Mutations at the interface of a minibinder and a bacterial ArsR-type domain

The starting design is a 64-residue minibinder with three helices, set against a bacterial HTH arsR-type domain-containing protein. All structures and outcomes described here are computed, and none comes from an experiment.

Target: MTKEFADLAKFLRVAGEDNRLKILCILKDGEHCVCEIVDNLDLPQNLISTHLKALKELKLVESRKEWKKVYYSVNKKTFKKYNSLLTNFLKNYE

Starting design: SDEEEEEVFEKAFLAFEFKFLLETDDEAEAIKKAFELMEKIIERFKKSDDPDFKEFFEELKKED

The predicted pose of the binder on its target:
């Protein structure tokens, strides 16, 4: 299996998890600090932080530190990249 | 098993829906596009004897 296929499958597995999707939906309209994400979800903060690390590892989200807070936002370029991989993957197996 | 396949396809469907929600604010449109894409994936997995599809499916089944 090529690295691109492995990366695509990992993208779908990581992005398709219910709690990570809830986090992504919160971030869809703009960046948020971890505290705002915690306020919108019925999950422990340490679990949300673990999900954010998994999303950041695949560059599905970006983070920046401002003062005492860490802010997260969706990396739309990464989603475009995987959309292109999905489209090519499906066309090549017709 | 059918249950493992359904769980795997559900993950893919949810990721597709979110991806389309980044392109449009219309949830109904995003769901429709995700469903159409999912049908294409299911059809290709059922028709394909390609080992790359099998390996892709196994990677998608893995847990974090």
């Amino acid at each position: 299996m090529t690295k691109e296929f492995a990366d695509l499958a990992k993208f779908l597995r990581v992005a398709g998890e219910d709690n990570r999707l809830k986090i992504l939906c919160i971030l869809k309209d703009g960046e948020h600090c971890v505290c705002e994400i915690v306020d919108n979800l019925d999950l422990p903060q340490n679990l949300i932080s673990t999900h954010l690390k998994a999303l950041k590892e695949l560059k599905l989200v970006e983070s920046r530190k401002e003062w005492k807070k860490v802010y997260y936002s969706v990396n739309k370029k990464t989603f475009k990249k995987y959309n292109s991989l999905l489209t090519n993957f499906l066309k090549n197996y017709e | 098993s059918d249950e493992e396949e359904e769980e795997v396809f559900e993950k893919a469907f949810l990721a597709f829906e979110f991806k389309f929600l980044l392109e449009t604010d219309d949830e109904a449109e995003a769901i429709k596009k995700a469903f159409e894409l999912m049908e294409k994936i299911i059809e290709r997995f059922k028709k394909s004897d390609d080992p790359d599809f099998k390996e892709f499916f196994e990677e998608l089944k893995k847990e974090d």

The binder's first helix lies along a largely nonpolar surface that includes target L12, L21 and F79. Its second helix meets target L90 and Y93, and its third covers the target's N-terminal helix. Each variant is built from and compared with the working design, the best so far. Mutated positions always belong to the binder.

The first variant combines K to R at position 40 with R to L at position 44. K40 has no stable contact, while R44 touches target L90, Y93 and E94 and forms hydrogen bonds and a salt bridge there. The pair is predicted to be advantageous and becomes the working design. R40 takes over the L90 contact and the E94 salt bridge, and L44 rests on Y93. Dividing these roles may help, though neither mutation is tested alone.

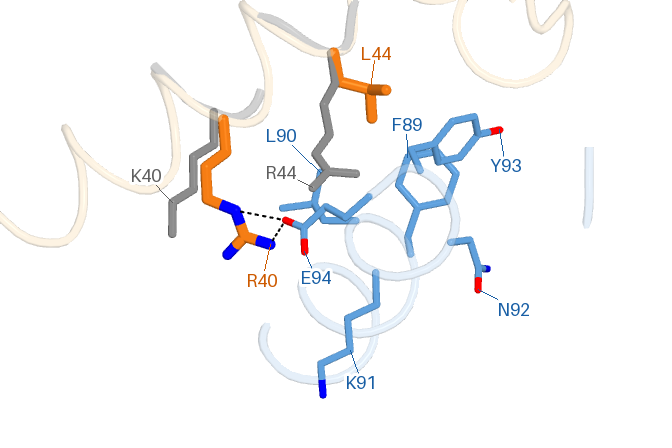
Positions 40 (K to R) and 44 (R to L) near target L90, Y93 and E94, with old side chains gray, new ones orange and the target blue. Each close-up shows one of several predicted models, with close polar atoms joined by dashes; only those that persist from model to model count as bonds in the text.

A to I at position 15 comes with L to T at position 22. A15 sits against target L12 and A15, and L22 against V74, K76 and F79. This variant scores below the working design. I15 adds target F11 and G16, but T22 only grazes the target, and binder F18 loses target L21. Crowding at 15 or lost nonpolar cover at 22 could be responsible.

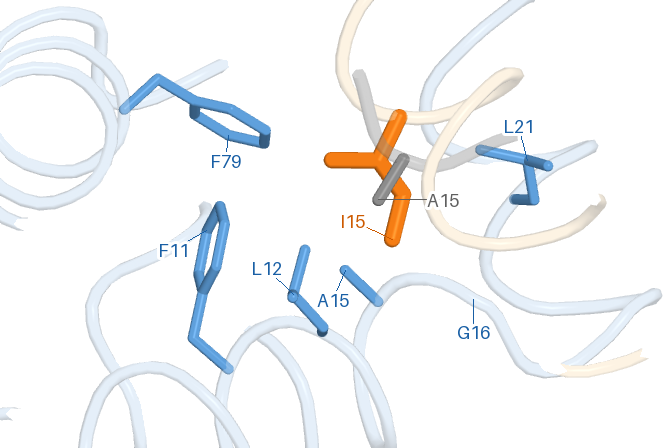
A to I at position 15, beside target F11, L12, A15 and G16.

Next are F to Y at position 18 and D to W at position 50. F18 nestles among target L21, L24, C25, V74 and F79, and D50 hydrogen-bonds to Y93. The combination is predicted to be severely damaging. The binder can no longer be placed reliably, so the cause is uncertain, but a hydroxyl may be hard to bury in that nonpolar pocket.

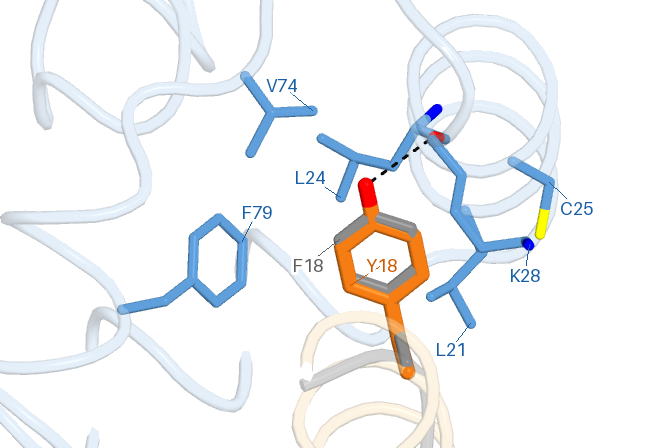
F to Y at position 18, among target L21, L24, C25 and F79.

K to M at position 19 replaces a lysine lying against target F79 and N83. The mutation is predicted to stabilize the complex greatly and is carried forward. M19 keeps those neighbors and reaches target F11, while binder E23 gains a hydrogen bond to N83. Methionine probably offers lysine's length and flexibility without placing a charge beside aromatic rings.

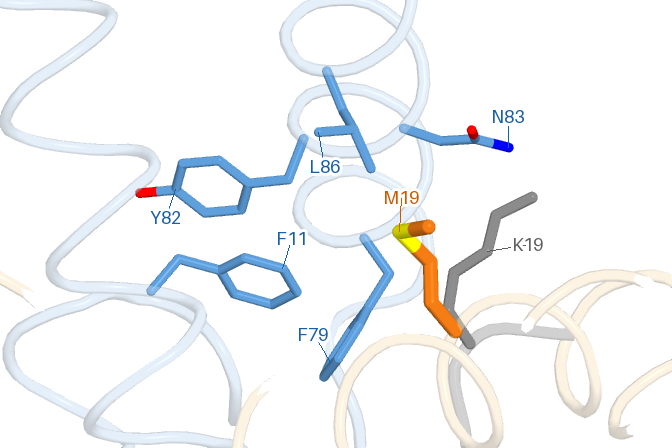
K to M at position 19, near target F11, F79 and N83.

Another variant pairs D to F at position 50 with D to L at position 52. D50 touches target Y93, and D52 only brushes M1 and Y93. The changes are predicted to be harmless but bring no gain, so they are not kept. L52 meets target F5 and Y93, while F50 finds no lasting partner and binder F53 loses Y93, so the effects may cancel.

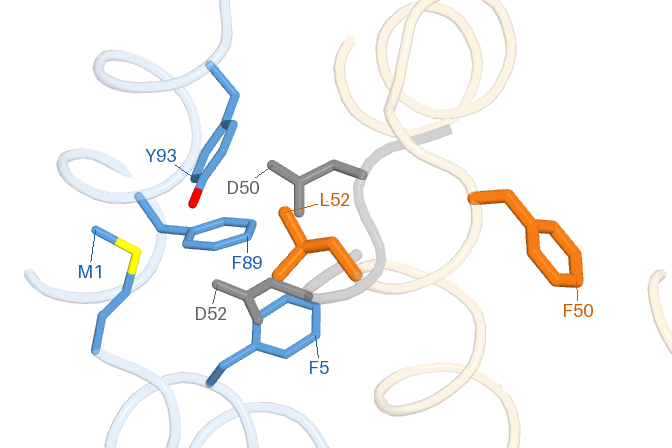
D to F at position 50 and D to L at position 52, near target F5 and Y93.

M to H at position 19 alters the residue touching target F11, F79 and N83. It is computed to be unfavorable. H19 hydrogen-bonds to the F79 backbone but misses F11, and binder E23 loses its bond to N83. Like lysine, histidine falls short of methionine, suggesting that nonpolar contact with F11 matters.

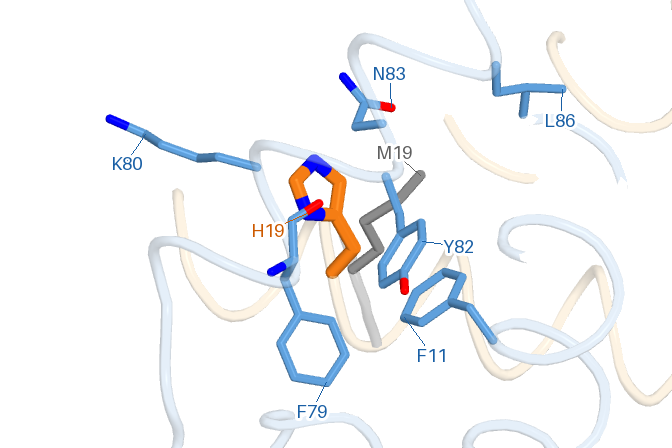
M to H at position 19, near target F11, F79 and N83.

In the third helix, E to R at position 59 accompanies L to F at position 60. E59 forms a salt bridge with target R13, and L60 contacts A9, L12 and R13. Together they are predicted to destabilize the complex. R59 gives up the salt bridge and touches target M1 and A6, F60 loses A9, and binder F56 loses L8. Charge reversal and added bulk are both plausible causes.

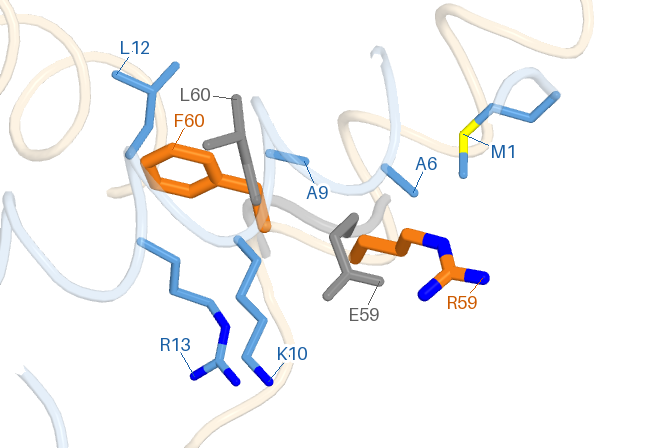
E to R at position 59 and L to F at position 60, near target A9, L12 and R13.

A to L at position 15 is tried with F to K at position 16. A15 faces target L12 and A15, and F16 lies on L12 and L86. The variant scores far below the working design. L15 adds target F11 and G16, while K16 loses L12 and hydrogen-bonds to N83, and several other binder contacts disappear. Placing a charge among leucines is probably costly, and the larger residue at 15 may also push the helix away.

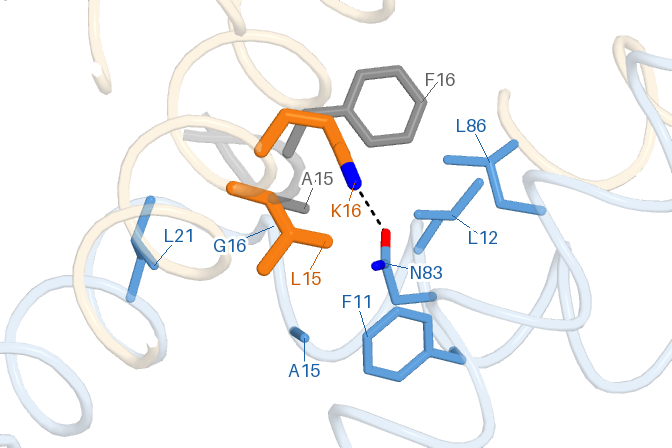
A to L at position 15 and F to K at position 16, near target L12, A15 and L86.

F to M at position 53 changes a residue resting on target F89 and Y93. It is predicted to be tolerated, with no benefit, and F53 stays. Methionine keeps both contacts, so an aromatic ring seems unnecessary here.

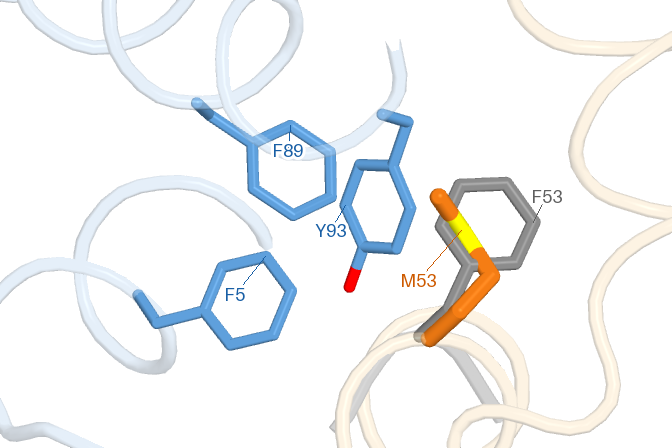
F to M at position 53, beside target F89 and Y93.

E to S at position 23 replaces a hydrogen-bond partner of target N83. The predicted effect is neutral, and the working design stands. S23 makes no stable contact, which implies that the bond contributes little.

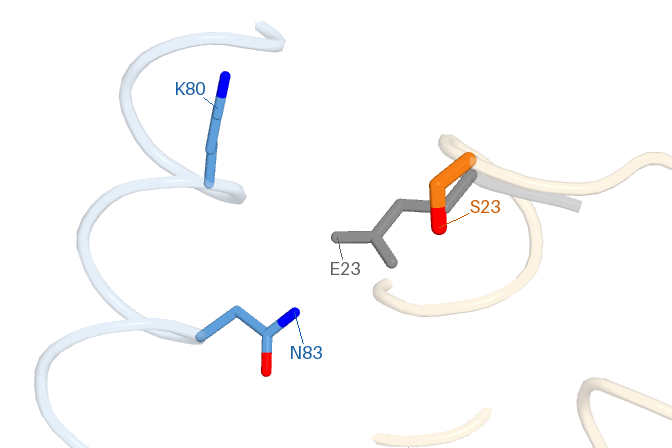
E to S at position 23, near target K80 and N83.

D to R at position 52 reverses the charge of a residue that just skims target M1 and Y93. This variant scores level with the working design and is set aside. R52 touches target F5 and hydrogen-bonds to Y93, but such contacts at the edge of the interface apparently add little.

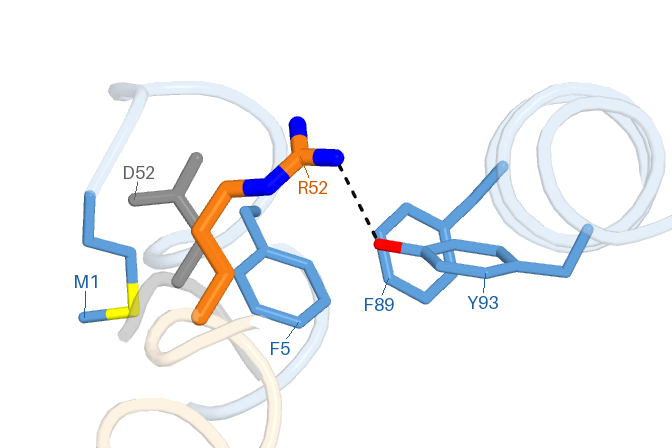
D to R at position 52, near target F5 and Y93.

K to Y at position 11 joins L to V at position 60. K11 touches target G16, and L60 touches A9, L12 and R13. The pair is predicted to be harmful. Y11 gains no new partner, V60 retains only A9, and binder L21 loses target K28. The thinner packing may explain the result, but the two mutations cannot be separated.

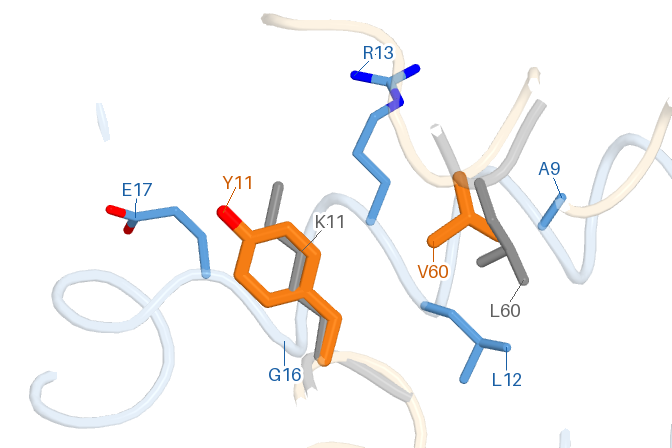
K to Y at position 11 and L to V at position 60, near target A9, L12, R13 and G16.

The next variant carries L to Y at position 14 and E to R at position 55, where the old residues touch target L21 and M1, respectively. It is computed to be about as favorable as the working design and is not adopted. Each replacement keeps the same partner, suggesting that both sites are permissive.

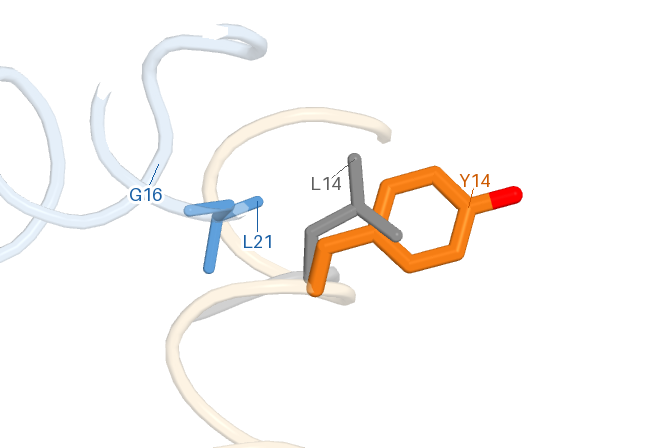
L to Y at position 14, beside target G16 and L21.

D to Y at position 25 replaces an aspartate that forms a salt bridge with target K28 but lies near the like charge of target D29. The mutation is predicted to be tolerated without advantage, so D25 remains. Y25 hydrogen-bonds to target K76, and losing an attraction along with a repulsion may leave the balance unchanged.

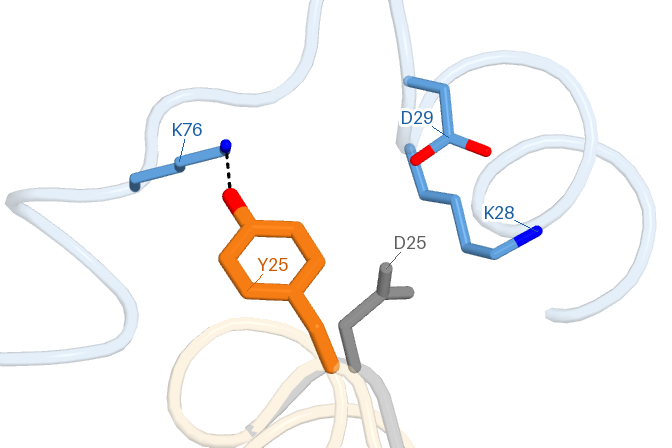
D to Y at position 25, near target K28, D29 and K76.

F to R at position 18 is combined with E to D at position 63. F18 contacts target L21, L24, C25 and F79, whereas E63 hardly reaches R13. The pair is predicted to destabilize the complex severely, leaving no dependable binding arrangement. A charge in the nonpolar pocket is the likelier cause, consistent with the earlier variant carrying Y18.

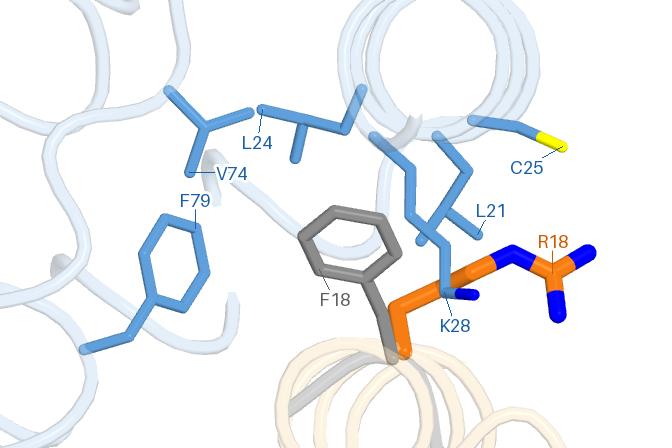
F to R at position 18, among target L21, L24, C25 and F79.

E to I at position 23 is paired with L to V at position 60. E23 hydrogen-bonds to target N83, and L60 meets A9, L12 and R13. The combination is predicted to be helpful and becomes the working design. I23 lies against target K80 and N83, and V60 contacts A9 and L12. Since V60 also appeared in a poorer variant, nonpolar packing by I23 is a plausible source of the gain, though it is not isolated.

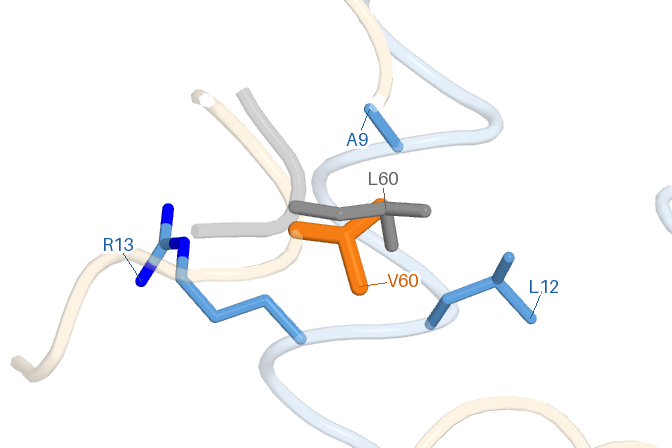
L to V at position 60, near target A9, L12 and R13.

K to L at position 33 and K to R at position 62 alter one lysine with no stable contact and another that grazes target R13. They are predicted to be harmless, though no better, and are dropped. L33 still has no partner, and R62 brings a like charge near R13 at little apparent cost.

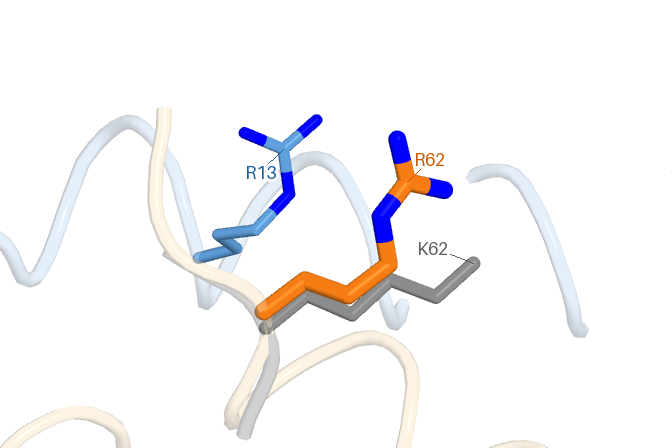
K to R at position 62, near target R13.

I to R at position 23 comes with F to Y at position 56. I23 touches target K80 and N83, and F56 covers F5, L8, A9 and L12. This variant is computed to be strongly unfavorable. R23 leaves K80 and scarcely reaches N83, Y56 loses L8, and binder M19 and V60 lose target L86 and L12, respectively. Repulsion from K80, a hydroxyl on a nonpolar surface, or both may be responsible.

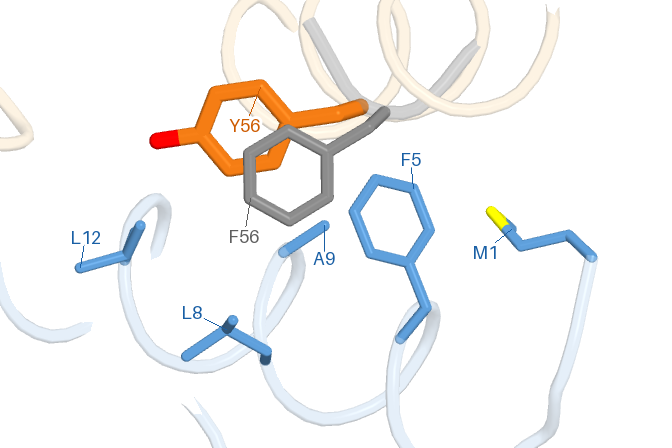
F to Y at position 56, near target F5, L8, A9 and L12.

The best design overall carries M19, I23, R40, L44 and V60. It scores far above the starting design, and its interface is predicted with confidence.

Final design: SDEEEEEVFEKAFLAFEFMFLLITDDEAEAIKKAFELMERIIELFKKSDDPDFKEFFEEVKKED

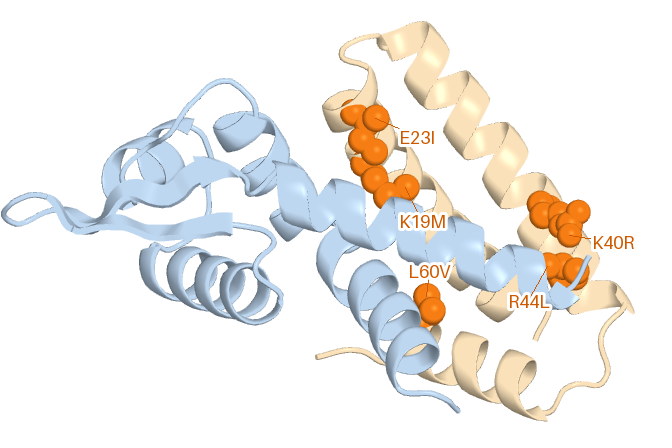
The final complex, with the target pale blue, the binder pale orange and side chains that differ from the start as orange spheres.

The predictions favor a nonpolar face on the binder's first helix. The clearest preference is for methionine at 19, reaching target F11 and F79, over lysine or histidine. Evidence from paired mutations supports F18 in the pocket around target L21, L24 and C25, F16 on L12 and L86, a small residue at 15, leucine at 22 and isoleucine at 23. Elsewhere, the favored design places R40 and L44 against target L90 and Y93, F56 and V60 over A9 and L12, and acidic E59 beside R13. Binder positions 14, 25, 33, 52, 53, 55 and 62 accept the substitutions tried without predicted gain. The results argue against charges or hydroxyls in the nonpolar core, extra bulk at 15, and positive charge at 23 or 59.